Shaping a nanobody against hydroxymyristoyl-ACP dehydratase

Our target is a hydroxymyristoyl-ACP dehydratase from Desulfomicrobiaceae, possibly a single domain of the protein. The site is a largely helical surface bordered by loops and strands, including the N-terminal strand. The binder is a nanobody, numbered sequentially along its chain. All structures and binding effects here come from calculation, not experiment.

Target sequence: MDLTITAASPSQVTARLSFSAHDPWVREHFPGSPLLPGSLVLAAVLHLAEHLAAQTWTVRRLRCHAPVPPGSYRLCVTQQQGGVRGMLVDGQDTPLVSAELVP

Starting nanobody: QVQLQESGGGLVQAGGSLRLSCAASGSISSFIAVGWYRQAPGKLRELVAAIYSRGLTEYADSVKGRFTISRDNAKNTVYLQMNSLKAEDTAVYYCNAGDLLGGRINPYWGQGTQVTVSS

Modelled complex:
Amino acid sequence: MDLTITAASPSQVTARLSFSAHDPWVREHFPGSPLLPGSLVLAAVLHLAEHLAAQTWTVRRLRCHAPVPPGSYRLCVTQQQGGVRGMLVDGQDTPLVSAELVP
Amino acid sequence: QVQLQESGGGLVQAGGSLRLSCAASGSISSFIAVGWYRQAPGKLRELVAAIYSRGLTEYADSVKGRFTISRDNAKNTVYLQMNSLKAEDTAVYYCNAGDLLGGRINPYWGQGTQVTVSS
Repeated sequence: MDLTITAASPSQVTARLSFSAHDPWVREHFPGSPLLPGSLVLAAVLHLAEHLAAQTWTVRRLRCHAPVPPGSYRLCVTQQQGGVRGMLVDGQDTPLVSAELVP
Repeated sequence: QVQLQESGGGLVQAGGSLRLSCAASGSISSFIAVGWYRQAPGKLRELVAAIYSRGLTEYADSVKGRFTISRDNAKNTVYLQMNSLKAEDTAVYYCNAGDLLGGRINPYWGQGTQVTVSS
């Protein structure tokens, strides 16, 4: 699946995350009901968080609010007091996955 | 293309232990994440445990303190040690991994291994 940074500032990194129902890992393992693994969303958040701060993170919380079917999504990683928050949202800004990271 | 192969599933009594293995056909040191998922009949596949490239680990609340994820880079293998097993742990367990190459996250899945916990 594609992970393309679309915007960056000192306190926020935004990326587009996209995958297709025709991707081999989707077609071969989830032919009728493809789902994006939450661990790979968190891995993407950790990757983007390196643009904000060079440090080791602890996961305080990972929540999968809804299944993530094939499509294009926005991943926003925001520096907050006491840590970092990652949000995967659809085109309606509906939260699909959220992550909270602390030092 | 990386291949993942799970092993170590089986039948065990409640309170028992199993160790699952996920062997990769390539180096696991390049993975940004390796995780174990499980799926019971009629349920969605759920994350059980994950280990990330910098050693961060994550566990589902239902398995914290009972399960331990670890990796052996020399053997290209990730393990799930499952202790104090309960009937509710009965599921097919799947290994999932991803690498990051050229702005792409490439997911890989194993075939799954059955874990059955009898009372």

At the outset, the nanobody's CDR3 runs along target M1 to L3, its CDR1 and CDR2 meet the helix spanning target S39 to H47, and its framework covers target H29, F30 and P37. Each candidate is compared with the reference, the best design so far. Mutations always refer to the nanobody.

1. I32->L + G98->F + L100->Y is predicted to weaken binding. In CDR1, residue 32 moves from target A43 to H47. In CDR3, F98 rests on target L40, and Y100 keeps H47 while gaining packing and a backbone hydrogen bond at target L3. But framework Y37 loses its hydrogen bonds to the backbone of target G38 and S39, which may outweigh those gains.

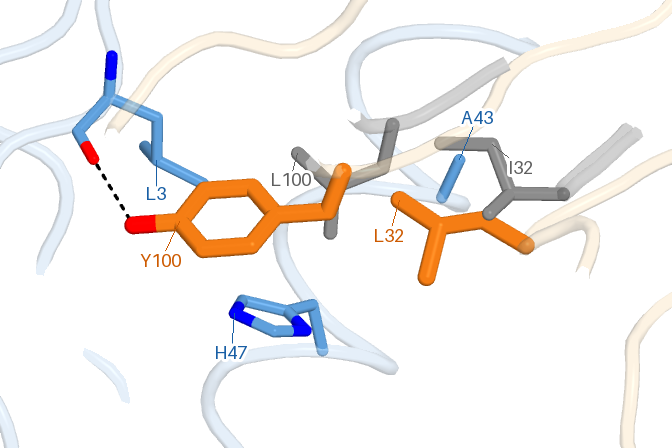
L100->Y and I32->L near target L3, A43 and H47, with old side chains gray, new ones orange and target residues blue. Each close-up shows one of several predicted models, with close polar atoms joined by dashes; the text counts only contacts that most of the models share.

2. G102->S is predicted to destabilize the complex severely, leaving no reliable binding mode. This CDR3 glycine has no steady target contact, so lost contacts offer no explanation. Glycine permits unusual backbone angles, which may matter in this version of the loop.

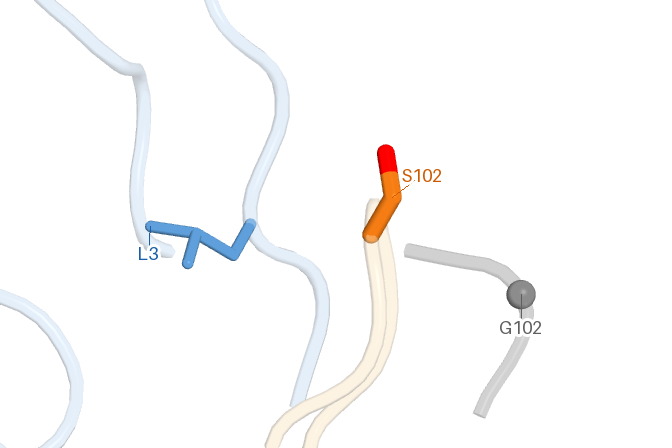
G102->S near target L3, with the variant laid onto the earlier design's pose.

3. With I32->L + E58->L + G98->F, predicted affinity is about unchanged. In CDR2, the glutamate contacts only target L62, whereas L58 also reaches S39 and L42. Nanobody L32 adds target H47, and F98 meets target L40. Framework Y37 again loses its bonds to the target backbone, perhaps cancelling the benefit.

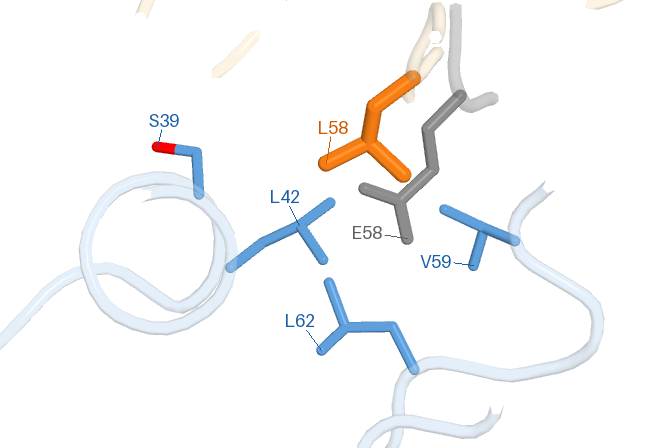
E58->L beside target S39, L42, V59 and L62.

4. I32->L alone comes out far behind in the prediction. The isoleucine sits on target A43, and with leucine the model cannot place the nanobody confidently. Moving a single side-chain branch evidently matters in this setting, though the contacts do not say why.

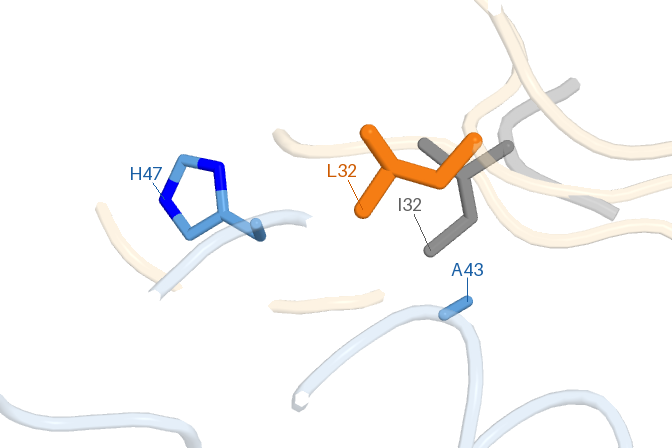
I32->L beside target A43 and H47.

5. G98->F alone is predicted to be highly damaging. Glycine only grazes target L40, and the phenylalanine variant finds no dependable pose. Since the ring fits in candidates 1 and 3, its effect seems to depend on the residues around it.

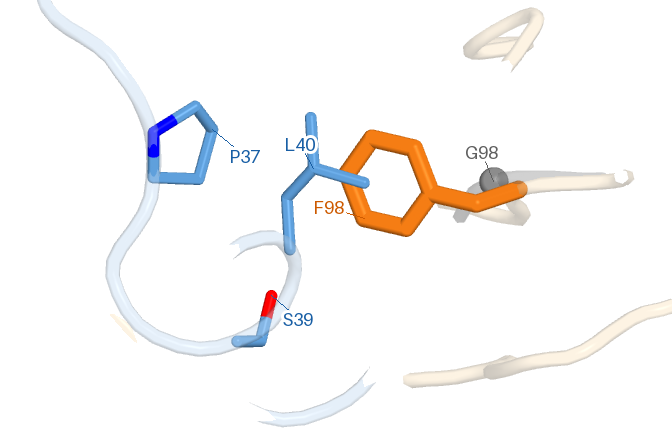
G98->F near target P37, S39 and L40.

6. E58->L + G98->F + L100->Y is predicted to stabilize the complex and becomes the reference. L58 trades target L62 for S39 and L42, placing an uncharged side chain on a partly hydrophobic patch. F98 covers target L40, while Y100 bridges target L3 and H47 and hydrogen-bonds to the L3 backbone. Nanobody Y52 also gains a bond to the backbone of target S39. The credit belongs to the combination.

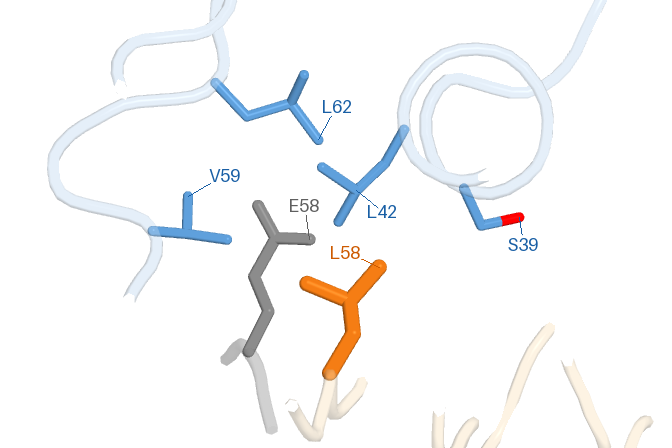
E58->L with target S39, L42, V59 and L62.

7. Predicted affinity is far lower for Y52->F + G103->R, which yields no trustworthy pose. In CDR2, Y52 lies on target L42, A43 and L46 and bonds to the S39 backbone through a hydroxyl that phenylalanine lacks. In CDR3, G103 pairs backbone to backbone with target L3, where arginine could be cumbersome. Either mutation might be responsible.

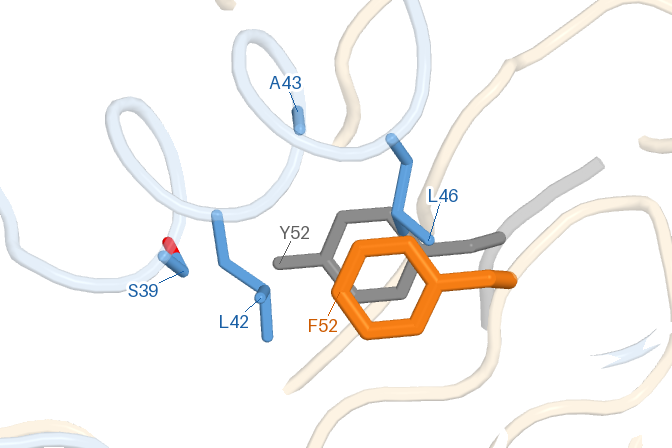
Y52->F beside target S39, L42, A43 and L46.

8. I32->L is predicted to strengthen binding and is carried forward. In this reference, isoleucine hardly reaches target A43, while leucine settles against H47. This is the mutation of candidate 4 with the opposite result, so the background matters. The design also differs from candidate 1 only by L58, and from candidate 3 only by Y100, which supports each of those residues in this setting.

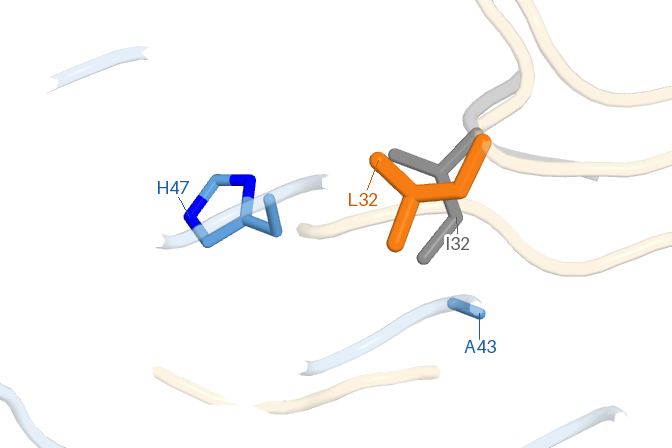
I32->L with target A43 and H47.

9. L32->F + Y52->S + Y100->W falls far behind in the prediction, with no convincing docking arrangement. Serine gives up the ring that covers target L42, A43 and L46. Meanwhile, both neighbors of target H47 grow, and residue 100 loses the hydroxyl available to target L3. Crowding and lost packing are both plausible causes.

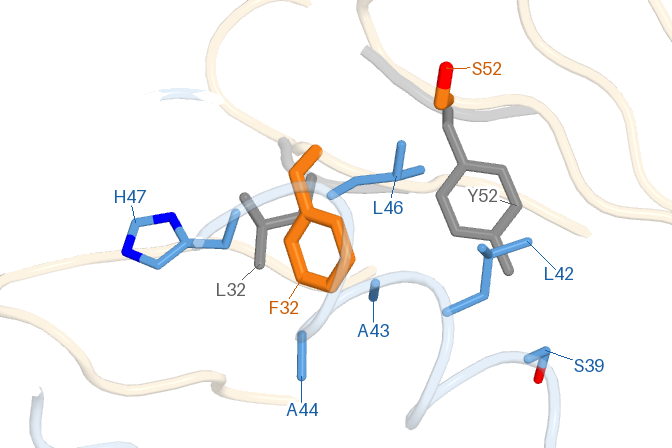
Y52->S and L32->F near target S39, L42, A43, L46 and H47, with the variant laid onto the earlier design's pose.

10. R54->K + L56->M + P107->A is predicted to destabilize the complex. In CDR2, R54 forms a salt bridge with target E50 and a hydrogen bond to the Q55 backbone. Lysine keeps the charge but only brushes that region. M56 retains leucine's contacts and adds target L42, and A107 in CDR3 still touches target W25, so the arginine is the likeliest loss.

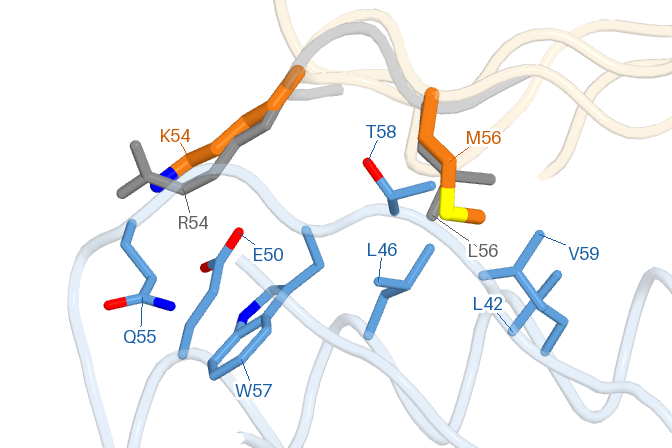
L56->M and R54->K among target L42, L46, E50, Q55, W57, T58 and V59.

11. Y52->F + Y100->T is predicted to weaken binding sharply, and no well-defined pose emerges. The reference uses these tyrosines to hydrogen-bond to the target backbone at S39 and L3. Phenylalanine has no hydroxyl, and threonine is probably too short. Every candidate so far that replaces Y52 fares badly, though always with another mutation present.

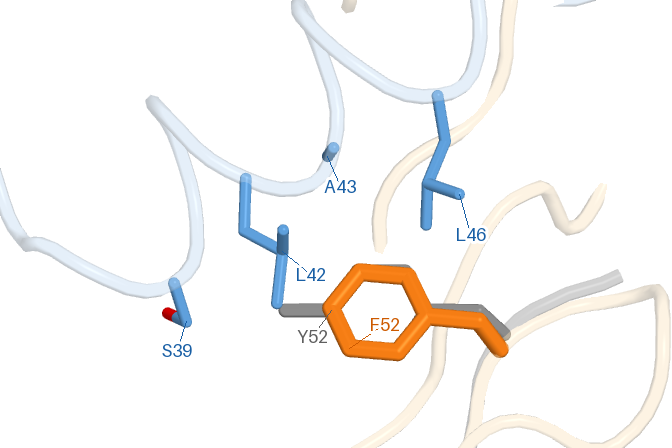
Y52->F near target S39, L42, A43 and L46.

12. L56->T + F98->A comes out ahead in the prediction and is our new reference. Nanobody T56 gives up target T58 and V59, keeps L46 and W57, and gains a hydrogen bond to the W57 backbone. A98 largely withdraws from target L40. Elsewhere, nanobody R54 bonds through its backbone to target T56, R104 forms a salt bridge with target D23, and I105 reaches target A43. Smaller side chains may let the surfaces seat better.

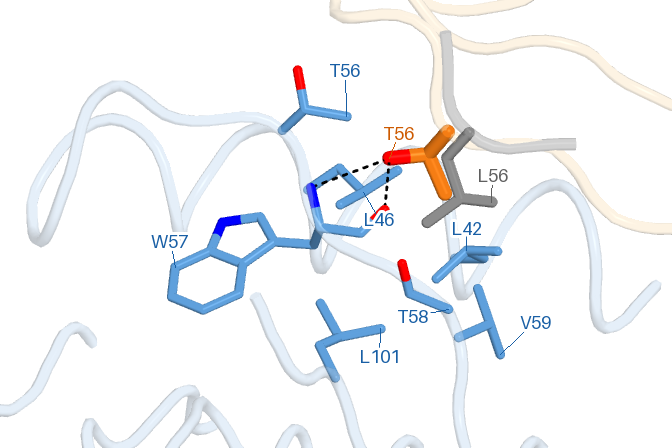
L56->T among target L42, L46, T56, W57, T58 and V59.

13. Y100->T lowers predicted affinity. Threonine still touches target H47 but loses both the packing and the hydrogen bond at target L3. This single mutation suggests that tyrosine's value lies in its reach, spanning the helix and the N-terminal strand.

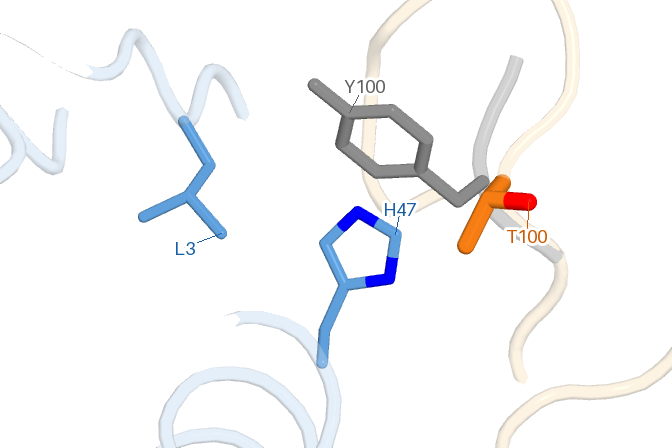
Y100->T beside target L3 and H47.

14. R54->V is predicted to be damaging. Valine keeps the backbone-mediated bond to target T56 and touches target L46 and E50. It gives up the E50 salt bridge and the packing along target A54, Q55 and T56, and a short hydrophobic group apparently cannot compensate.

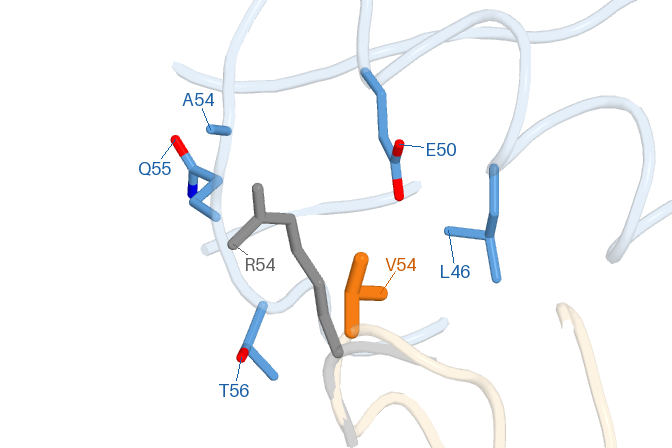
R54->V near target L46, E50, A54, Q55 and T56.

15. A98->F + L101->A + G102->S is predicted to be tolerated, with no gain, so the reference stays. F98 restores packing on target L40, while residues 101 and 102 make no lasting target contact before or after. The serine that is so costly in candidate 2 is accommodated here, so glycine is not an absolute requirement.

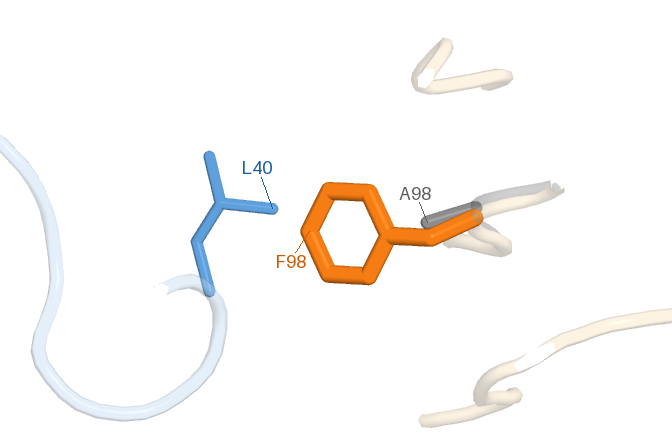
A98->F beside target L40.

16. For G103->W + I105->V, predicted affinity is much lower. W103 spreads over target M1, L3, A43, A44 and H47, but the backbone pairing with L3 disappears. V105 loses isoleucine's backbone bond to target M1 and its packing on L3, A43 and A44. Nanobody Y100 also loses its hydrogen bond to target L3. The tryptophan's broad contact seems a poor exchange for a loop aligned with the target strand.

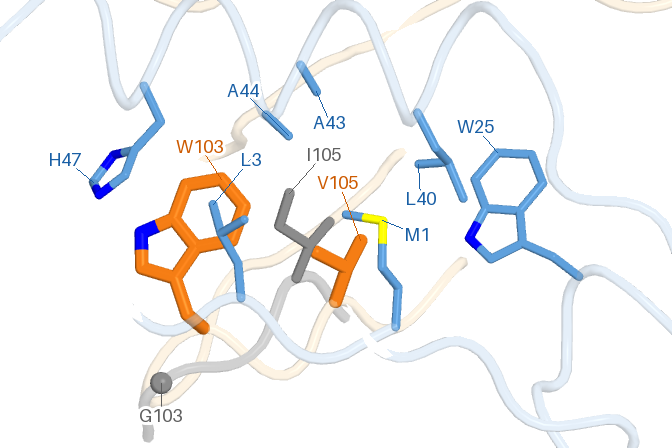
G103->W and I105->V among target M1, L3, A43, A44 and H47.

17. R54->S comes out behind in the prediction. Only the backbone-mediated bond to target T56 survives, without the salt bridge to E50 or the surrounding packing. Together with valine and lysine, this suggests that the site favors arginine's combination of length, charge and a broad hydrogen-bonding tip.

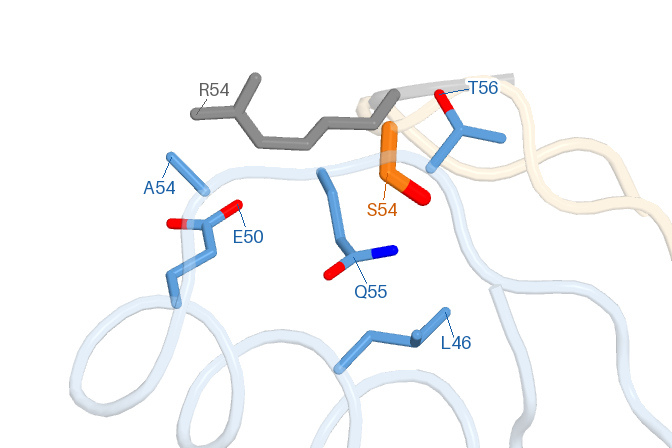
R54->S near target L46, E50, A54, Q55 and T56.

18. G103->T leaves predicted binding essentially level and is not carried forward. Threonine preserves the backbone pairing with target L3 and adds a hydrogen bond to target D2, while nanobody I105 loses target A43. A modest side chain therefore appears acceptable when the pairing survives.

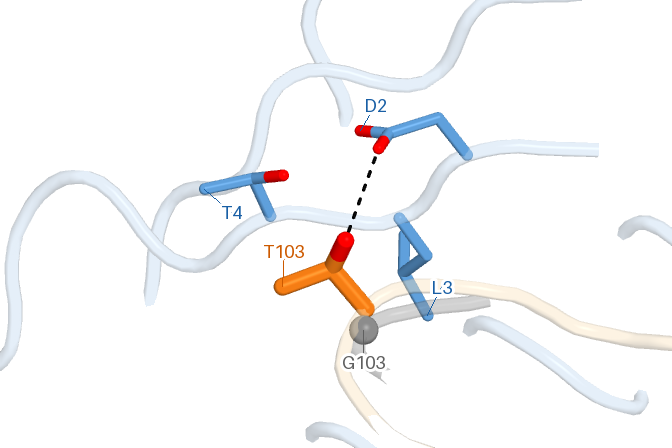
G103->T beside target D2, L3 and T4.

19. F31->I + A98->F is predicted to be neutral, and the reference stands. Neither residue at CDR1 position 31 holds a steady target contact. F98 again covers target L40 without a net benefit, which hints that the gain in candidate 12 owes more to nanobody T56 than to A98.

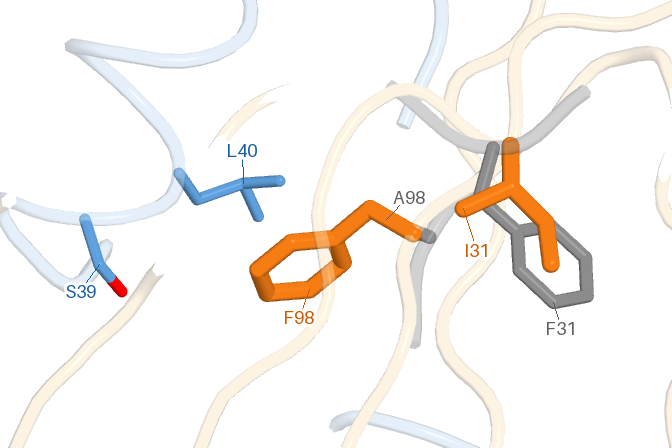
A98->F and F31->I, with target S39 and L40.

The best design is candidate 12, carrying I32->L + L56->T + E58->L + G98->A + L100->Y relative to the start. It comes out far ahead of the starting nanobody in the prediction, and its interface is modelled with confidence.

Final nanobody: QVQLQESGGGLVQAGGSLRLSCAASGSISSFLAVGWYRQAPGKLRELVAAIYSRGTTLYADSVKGRFTISRDNAKNTVYLQMNSLKAEDTAVYYCNAADYLGGRINPYWGQGTQVTVSS

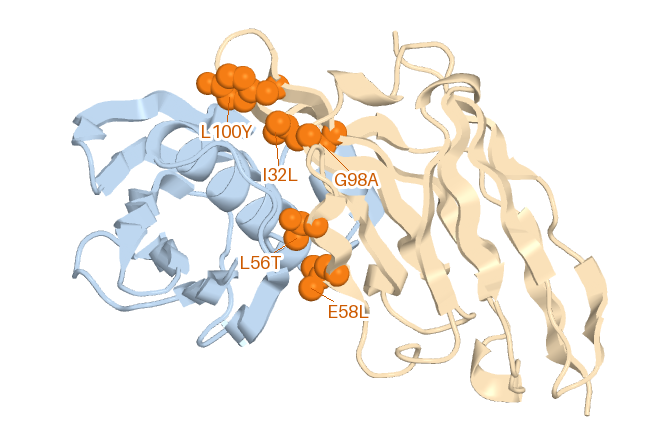
The whole final complex, with the target pale blue, the nanobody pale orange and side chains that differ from the start as orange spheres.

So what does this target want? At its N-terminal strand, the predictions favor a CDR3 that pairs with the backbone of target M1 and L3, with glycine or threonine at nanobody position 103, isoleucine at 105, and tyrosine at 100 bridging target L3 and H47. On the helix, they favor nanobody Y52 against target L42, A43 and L46, leucine at 58 beside target L42 and L62, and leucine at 32 against target H47 once the other supporting mutations are present. Beyond the helix, they favor nanobody R54 for target E50 and a small polar threonine at 56 for the backbone of target W57. Framework residues Y37, R45, L47 and W109 complete the interface at target S39 and H29.

The predictions argue against shortening nanobody residues 54 or 100 and, less directly, against replacing Y52 or putting bulk at 103. Positions 31, 98, 101 and 102 look more permissive in the final design, but 98 and 102 are sensitive in the starting one, so each mutation needs to be judged in the design that will carry it.